# Designing an antibody Fv against an MmcQ/YjbR family protein

The target is a bacterial MmcQ/YjbR family DNA-binding protein.

Target sequence: MPTNNFPFDLVRKLAMTLPNVVEGTVHGAPSWKLNGKLLACQAVHKSAEPNSLLVKMSPADRKQLLSAEPDTYYVTEHYANASVILVRLDQINSKALKSLLKTSWLFLSEE

Starting Fv, with heavy (H:) and light (L:) chains each numbered sequentially: VH: QVQLVQSGAEVRKPGASVKVSCKASGDSFSKSSFSWVRQAPGQGLEWMGSIVPIFGSTAYAQKFQGRVTITADESTSTAYMELSSLRSEDTAIYYCARSSSYSSFFESWGKGTLVTVSS VL: DIQMTQSPSTLSASIGDRVTITCRASEGIYKQLAWYQQKPGKAPKLLIYKASNLQSGAPSRFSGSGSGTDFTLTISSLQPDDFATYYCQQILDEVSTFGGGTKLEIK

Folding the sequences together gives this model.
């Protein structure tokens, strides 16, 4: 069975196409920021499942995504009051990931 | 719970173009993915292309590249598909379909628009 | 574009039978596959997404399995309402494709 040996390589490729996004690390894991604000990072908090991406997301867009694809998107109690969504990278396709990151970029640009 | 309302049946001659509309009800038009899928009489489903309206990003099946144009109008929550250089084999029902999460699986479908191409 | 080969093209079965329909992708698509049911004169209806997730409202006798290139749709005990044509769809990338369809006829 083919697997994505480097799931965050695709995230990096897509995030780095966005204007003014800078790659970094958070707790030793990859992160991407727009103008100093976290756009996305590998989710390493103990509440998150392995192979999860944390993405900045408006509460309205989070609600829509959780309803539409509960097997792909989730939120834990730890993150319930934050404007973020958790993504199971084994469940998302490249089209959706690209659109998700662009949506996050737009959200942060409007703050 | 999104409803997709498509424009009415069309008759065209070979060589002409047709533009079919798909109006979405509900609040999530711009951040959804819309696709066009056709079905010739007695035949299977054929994916033509897609758009994500907020970004204007499109993708097209290789077979239709250069003949199909998919657009969206956010102010009217309407997606469009235009197929040019029509031939008799383009006679089909044209469906619009929606995915609420940018993914390509379709929770909502229009009822279809019959396009007949005949001389 | 990724080709989807669906088999059989036509299947006749009796009420109560276990029915299996298969779909093969021309290259690996992980679990990025959906199944649709279409009844005559109607638009398709989503049954299964991401190979194995039953869509809300779909009967529990439907199940999907597979990953990579080989996928199956199973109906555990065929009912009269299951007379329809079934399509698989790969949803891996920006360009999607459908299989050729399987027409399920009730004996």
């Amino acid at each position: 069975m083919p697997t994505n040996n480097f799931p965050f390589d695709l995230v990096r490729k897509l995030a780095m196409t966005l204007p003014n996004v800078v790659e970094g690390t958070v707790h030793g894991a990859p992160s991407w920021k727009l103008n100093g604000k976290l756009l996305a990072c590998q989710a390493v908090h103990k509440s998150a499942e392995p192979n999860s991406l944390l993405v900045k997301m408006s509460p309205a867009d989070r609600k829509q995504l959780l309803s539409a694809e509960p097997d792909t998107y989730y939120v834990t109690e730890h993150y319930a009051n934050a404007s973020v969504i958790l993504v199971r990278l084994d469940q998302i396709n490249s089209k959706a990931l690209k659109s998700l990151l662009k949506t996050s970029w737009l959200f942060l640009s409007e703050e | 719970q999104v409803q997709l309302v498509q424009s009415g049946a069309e008759v065209r001659k070979p060589g002409a173009s047709v533009k079919v509309s798909c109006k979405a009800s509900g609040d999530s038009f711009s951040k959804s993915s819309f696709s066009w899928v056709r079905q010739a009489p007695g035949q299977g489903l054929e994916w033509m292309g897609s758009i994500v309206p907020i970004f204007g990003s499109t993708a097209y099946a290789q077979k239709f590249q250069g003949r199909v144009t998919i657009t969206a109008d956010e102010s009217t929550s309407t997606a469009y598909m235009e197929l040019s250089s029509l031939r008799s084999e383009d006679t089909a029902i044209y469906y619009c379909a929606r995915s609420s999460s940018y993914s390509s699986f379709f929770e909502s479908w229009g009822k279809g628009t019959l396009v007949t191409v005949s001389s | 574009d990724i080709q989807m080969t669906q088999s059989p093209s036509t299947l006749s079965a009796s009420i109560g039978d276990r029915v299996t329909i298969t779909c093969r992708a021309s290259e690996g698509i992980y679990k990025q596959l959906a199944w649709y049911q279409q009844k005559p004169g109607k638009a398709p209806k989503l049954l299964i997404y991401k190979a194995s997730n039953l869509q809300s409202g779909a009967p529990s006798r439907f199940s999907g399995s597979g990953s990579g290139t080989d996928f199956t749709l199973t109906i555990s005990s065929l009912q009269p309402d299951d007379f329809a044509t079934y399509y698989c769809q790969q949803i891996l990338d920006e360009v999607s494709t459908f299989g050729g369809g399987t027409k399920l006829e009730i004996k």

All structures and binding outcomes here are computed, not measured.

## Step 1: H:Ile54→Tyr

H:Ile54, in CDR-H2, grazes the target's Leu106. Would tyrosine hurt the binder's grip?

Result: Yes, predicted binding weakens. The variant cannot be placed reliably, so the cause is uncertain, though the ring may be too bulky here.

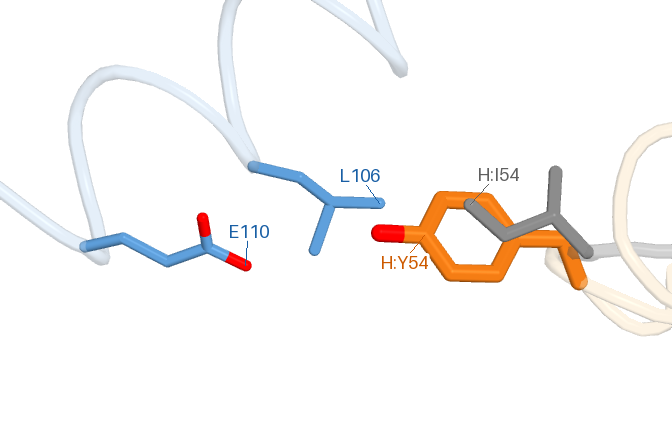
H:Ile54→Tyr near Leu106 and Glu110, with the old side chain gray, the new one orange and target residues blue. Throughout, dashed lines are the polar contacts of just the one model drawn; the discussion ignores those that don't recur across predictions.

## Step 2: H:Phe105→Tyr

H:Phe105, in CDR-H3, rests against the target's Glu69. If we introduce tyrosine, should we expect improvement?

Result: No, expect a decline. No dependable structure emerges, but the added hydroxyl may be hard to accommodate.

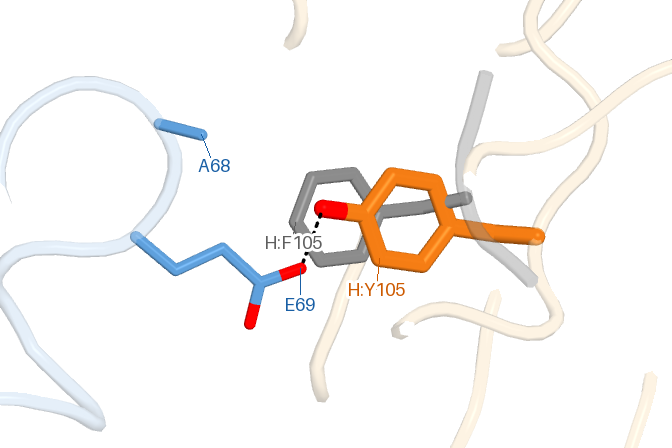
H:Phe105→Tyr near the target's Ala68 and Glu69.

## Step 3: H:Phe105→Glu

Does replacing that same ring beside Glu69 with glutamate improve complementarity?

Result: No, predicted binding worsens sharply. The new contacts are unknown, but losing the ring and putting an acid beside an acid could both be costly.

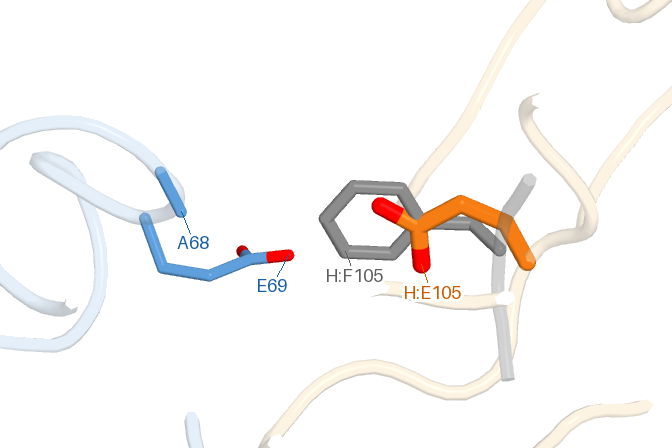
H:Phe105→Glu near the target's Ala68 and Glu69.

## Step 4: H:Ser101→Thr

H:Ser101, in CDR-H3, lies against the target's Glu69 and hydrogen-bonds to it. Which direction does binding move with threonine?

Result: Downward, in the prediction. The binding geometry is uncertain. Threonine keeps the hydroxyl, but its branch next to the backbone may crowd the loop.

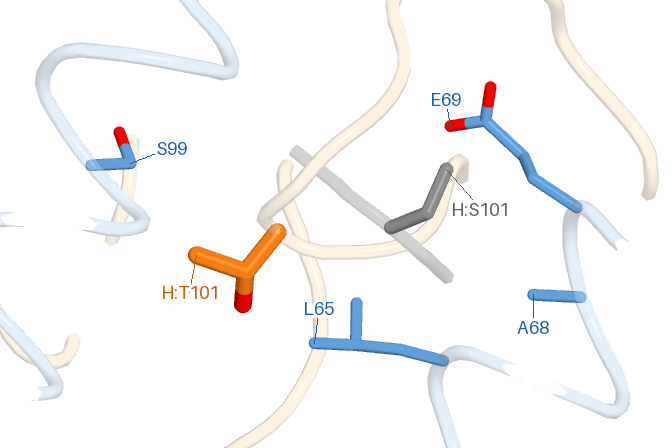
H:Ser101→Thr, laid onto the earlier design's pose, with the target's Leu65, Ala68, Glu69 and Ser99.

## Step 5: L:Asp93→Leu

L:Asp93, in CDR-L3, hydrogen-bonds to the target's Ser94. Might leucine loosen the binder's hold?

Result: Yes, the predicted hold is reduced. The model settles on no clear arrangement, but leucine's side chain cannot hydrogen-bond, which may explain the loss.

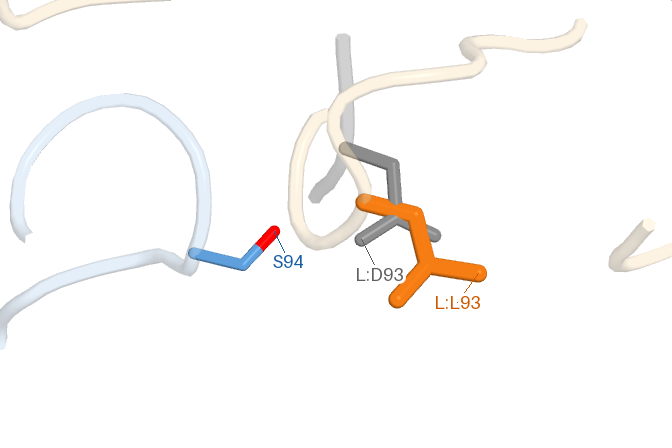
L:Asp93→Leu beside the target's Ser94.

## Step 6: L:Asn53→Gly

L:Asn53, in CDR-L2, hydrogen-bonds to the target's Asp71. Does glycine improve binding, or is it a liability?

Result: It is a predicted liability. There is no trustworthy structure to inspect, though glycine removes the amide and may loosen the loop. The starting design remains the running best.

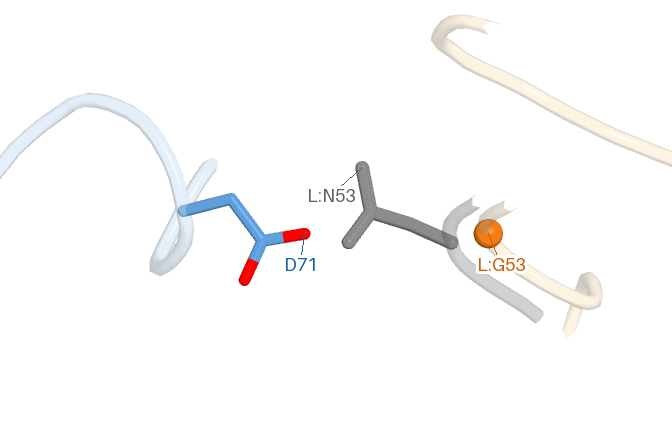
L:Asn53→Gly beside the target's Asp71.

## Step 7: H:Lys31→Arg

H:Lys31, in CDR-H1, forms a salt bridge with the target's Asp61. Would arginine hurt the grip?

Result: No, it is predicted to improve it, and this becomes the running best. H:Arg31 pairs with both Asp61 and Glu110, probably because its broad guanidinium group can span the acids. Elsewhere, H:Ser100 settles against Gln64 and L:Lys50 gains a salt bridge with Asp71, while L:Gln32 slips off Asn93.

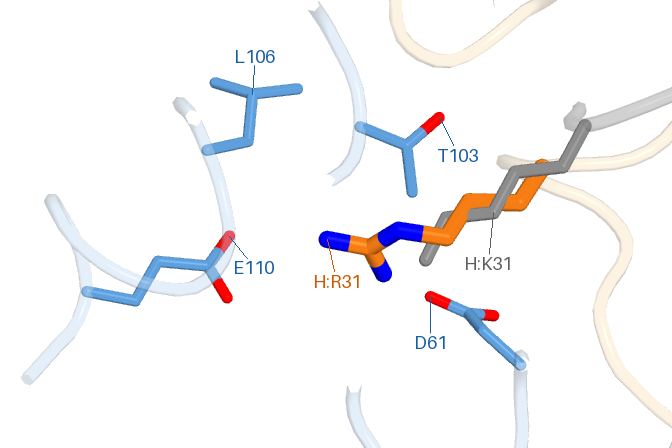
H:Lys31→Arg with the target's Asp61, Thr103, Leu106 and Glu110.

## Step 8: H:Ser100→Thr

H:Ser100, in CDR-H3, now has both close contact and a backbone hydrogen bond with the target's Gln64. Should we expect threonine to do better?

Result: No, expect a steep decline. The hydrogen bond survives, but the close packing goes. The extra methyl may not fit, although so small a contact change hardly explains the size of the drop.

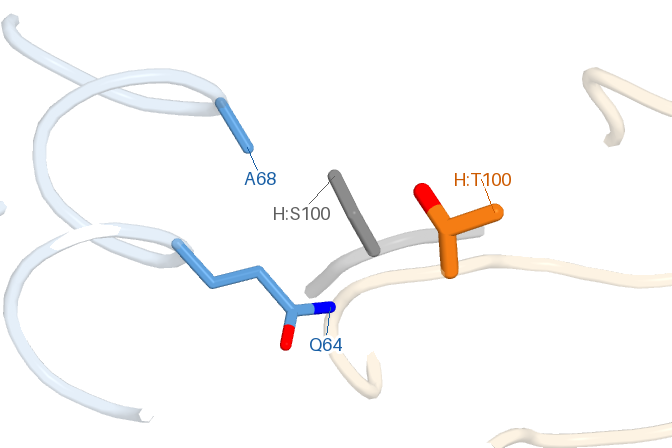
H:Ser100→Thr near the target's Gln64 and Ala68.

## Step 9: H:Tyr102→Ile

H:Tyr102, in CDR-H3, nestles against the target's Ala96, Ser99 and Leu100 and hydrogen-bonds to Thr103. Does isoleucine improve complementarity?

Result: No, predicted binding is far worse. The variant finds no convincing placement. A shorter, branched side chain probably cannot cover the helical surface that the flat ring does.

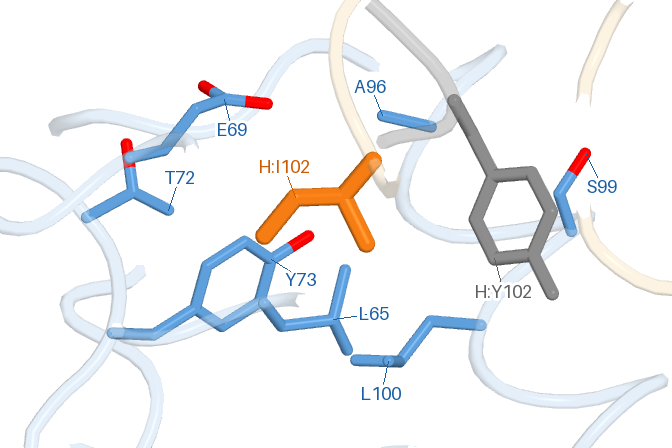
H:Tyr102→Ile, laid onto the earlier design's pose, with the target's Leu65, Glu69, Thr72, Tyr73, Ala96, Ser99 and Leu100.

## Step 10: H:Ser101→Met

We return to the serine that touches and hydrogen-bonds to the target's Glu69. Which way does binding move with methionine?

Result: Upward, by prediction, giving a new running best that also keeps H:Arg31. The binder shifts on the target, and H:Met101 lies against the target's Ser99, with a backbone hydrogen bond to it. H:Tyr102 trades Ala96 for Leu65, H:Ser103 gains a backbone hydrogen bond with Lys95, and H:Ser100 lets go of Gln64.

Unlike threonine, methionine is unbranched and flexible, which may let the loop reseat itself. The gain probably reflects the whole rearrangement.

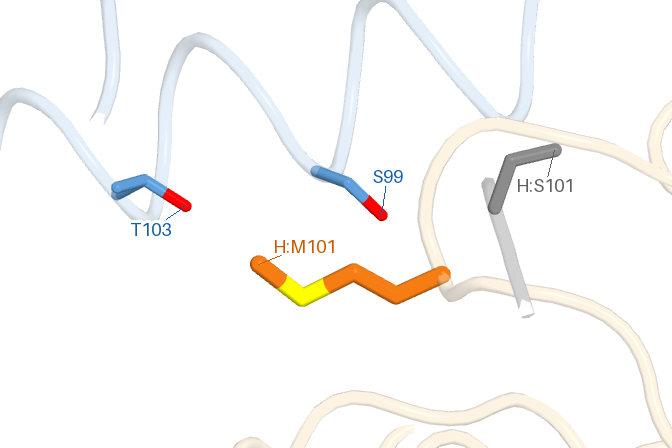
H:Ser101→Met, with the old binder laid onto the new pose, near the target's Ser99 and Thr103.

## Step 11: L:Tyr30→Arg

In the running best, L:Tyr30 of CDR-L1 only brushes the target's Asp90. Might arginine loosen the hold?

Result: No, the predicted hold becomes firmer, and this swap is carried forward too. L:Arg30 hydrogen-bonds to the backbone of Asn4, Asp90 and Ile92, while H:Ser104 gains a hydrogen bond to Asn93. Arginine's reach and hydrogen-bond donors likely suit the backbone carbonyls here.

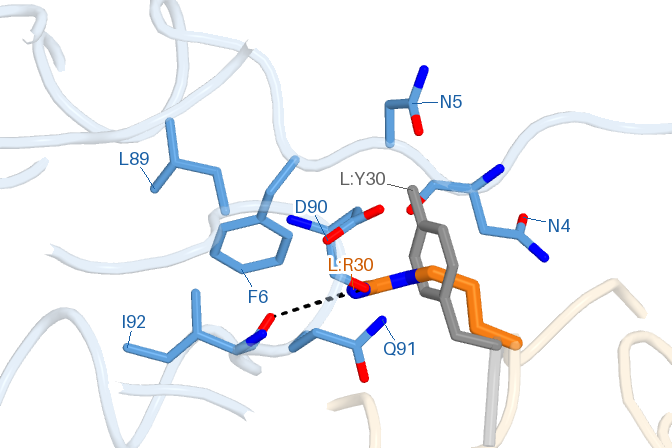
L:Tyr30→Arg with the target's Asn4, Asn5, Phe6, Leu89, Asp90, Gln91 and Ile92.

## Step 12: L:Ile91→Leu

L:Ile91, in CDR-L3, makes a backbone hydrogen bond with the target's Asn93. Is leucine a help or a liability?

Result: A liability, the model predicts. The bond persists, L:Gln32 regains contact with Asn93, and L:Leu92 bonds backbone to backbone with Ser94. These contacts do not explain the decline.

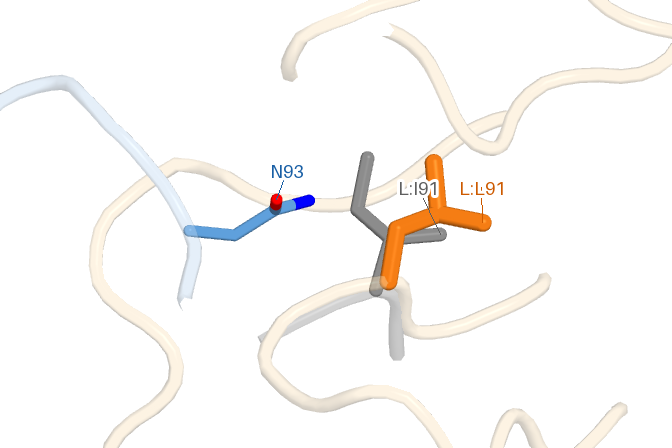
L:Ile91→Leu beside the target's Asn93.

## Step 13: H:Tyr102→Gly

H:Tyr102 now sits against the target's Leu65, Ser99 and Leu100, still hydrogen-bonded to Thr103. Would glycine hurt the grip?

Result: Yes, predicted binding weakens greatly. H:Gly102 offers only a backbone hydrogen bond to Tyr73. H:Met101 leaves Ser99 for Asp61 and Leu65, H:Ser103 bonds to Glu69, and H:Phe55 loses Leu106. The ring apparently anchors its neighbors as well as itself.

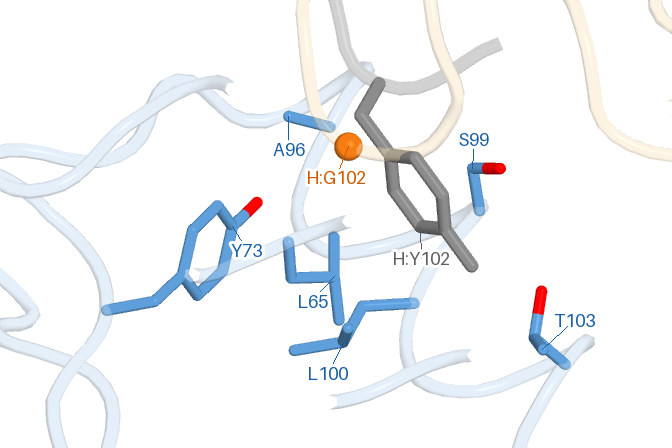
H:Tyr102→Gly with the target's Leu65, Tyr73, Ala96, Ser99, Leu100 and Thr103.

## Step 14: H:Tyr102→Phe

Phenylalanine removes only the hydroxyl, which bonds to the target's Thr103, from that same tyrosine. Should we expect improvement?

Result: No, expect no meaningful change, so tyrosine stays. H:Phe102 still covers Leu65, Ser99 and Leu100, and touches Thr103 without the hydrogen bond. Together with isoleucine and glycine, this suggests that the ring matters much more than the hydroxyl.

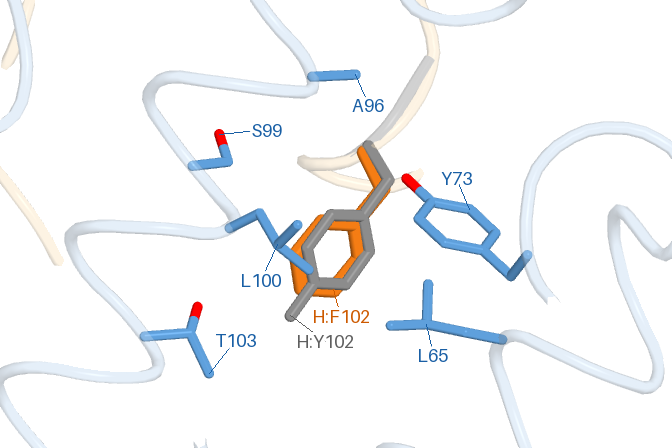
H:Tyr102→Phe with the target's Leu65, Tyr73, Ala96, Ser99, Leu100 and Thr103.

## Step 15: H:Gly56→Arg

H:Gly56, in CDR-H2, has no consistent contact with the target. Does arginine improve complementarity?

Result: No, predicted binding is essentially unchanged, and glycine stays. Arginine finds no lasting partner either, so its charge presumably has nothing to act on.

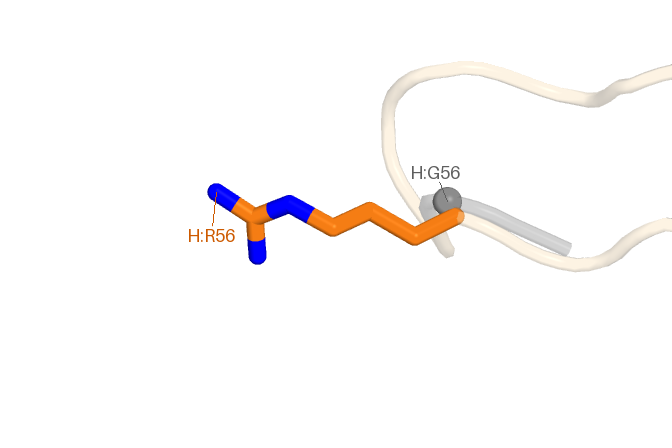
H:Gly56→Arg, with no target residue close enough to be drawn.

## Step 16: H:Ser99→Thr

H:Ser99, in CDR-H3, skims the target's Lys95. Which direction does binding move with threonine?

Result: Nowhere; the prediction stays about flat, and serine is kept. Threonine's contact with Lys95 is just as faint, so the methyl seems neither to help nor to obstruct.

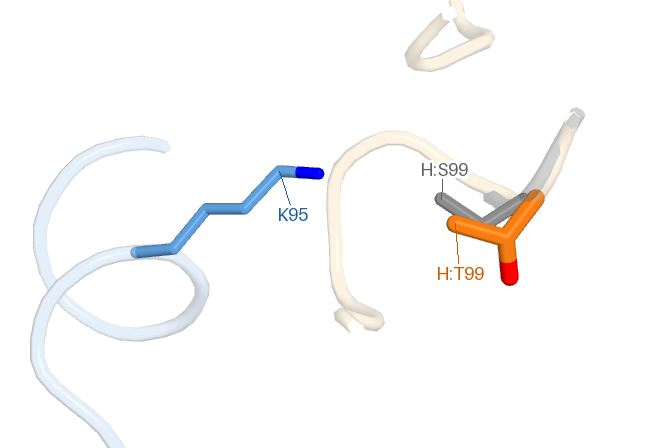
H:Ser99→Thr beside the target's Lys95.

## What this target wants from a binder

The best design overall carries H:Lys31→Arg + H:Ser101→Met + L:Tyr30→Arg. It is predicted to bind far better than the starting design, through a confidently modelled interface.

Final sequence: VH: QVQLVQSGAEVRKPGASVKVSCKASGDSFSRSSFSWVRQAPGQGLEWMGSIVPIFGSTAYAQKFQGRVTITADESTSTAYMELSSLRSEDTAIYYCARSSMYSSFFESWGKGTLVTVSS VL: DIQMTQSPSTLSASIGDRVTITCRASEGIRKQLAWYQQKPGKAPKLLIYKASNLQSGAPSRFSGSGSGTDFTLTISSLQPDDFATYYCQQILDEVSTFGGGTKLEIK

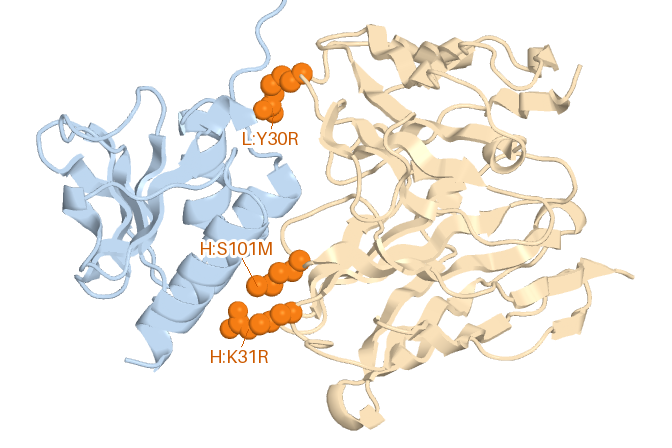
The final complex, with the target pale blue, the binder pale orange and the side chains that differ from the start as orange spheres.

At the center, the predictions favor an aromatic ring at H:102, tyrosine or phenylalanine, against the target's Leu65, Ser99, Leu100 and Thr103. Flexible methionine is favored next door at H:101, and H:Phe55 extends the packing across Ser99, Lys102 and Leu106.

Around this core, they favor arginine where it has partners. H:Arg31 pairs with Asp61, though its Glu110 bridge is absent from the final model, and L:Arg30 reaches the backbone of Asn4, Asp90 and Ile92. The final model also pairs L:Lys50 with Glu69 and L:Glu94 with Lys98, while H:Ser33, H:Ser103 and H:Ser104 hydrogen-bond to Lys95 or Asn93. These supporting positions were never swapped.

The predictions argue most strongly against losing the H:102 ring, putting an acid at H:105 near Glu69, or placing threonine at H:100. They also disfavor threonine at H:101, tyrosine at H:54 or H:105, leucine at L:91, and stripping the polar side chains from L:Asn53 or L:Asp93. Swaps that scarcely reach the target, as at H:56 and H:99, offer no predicted gain.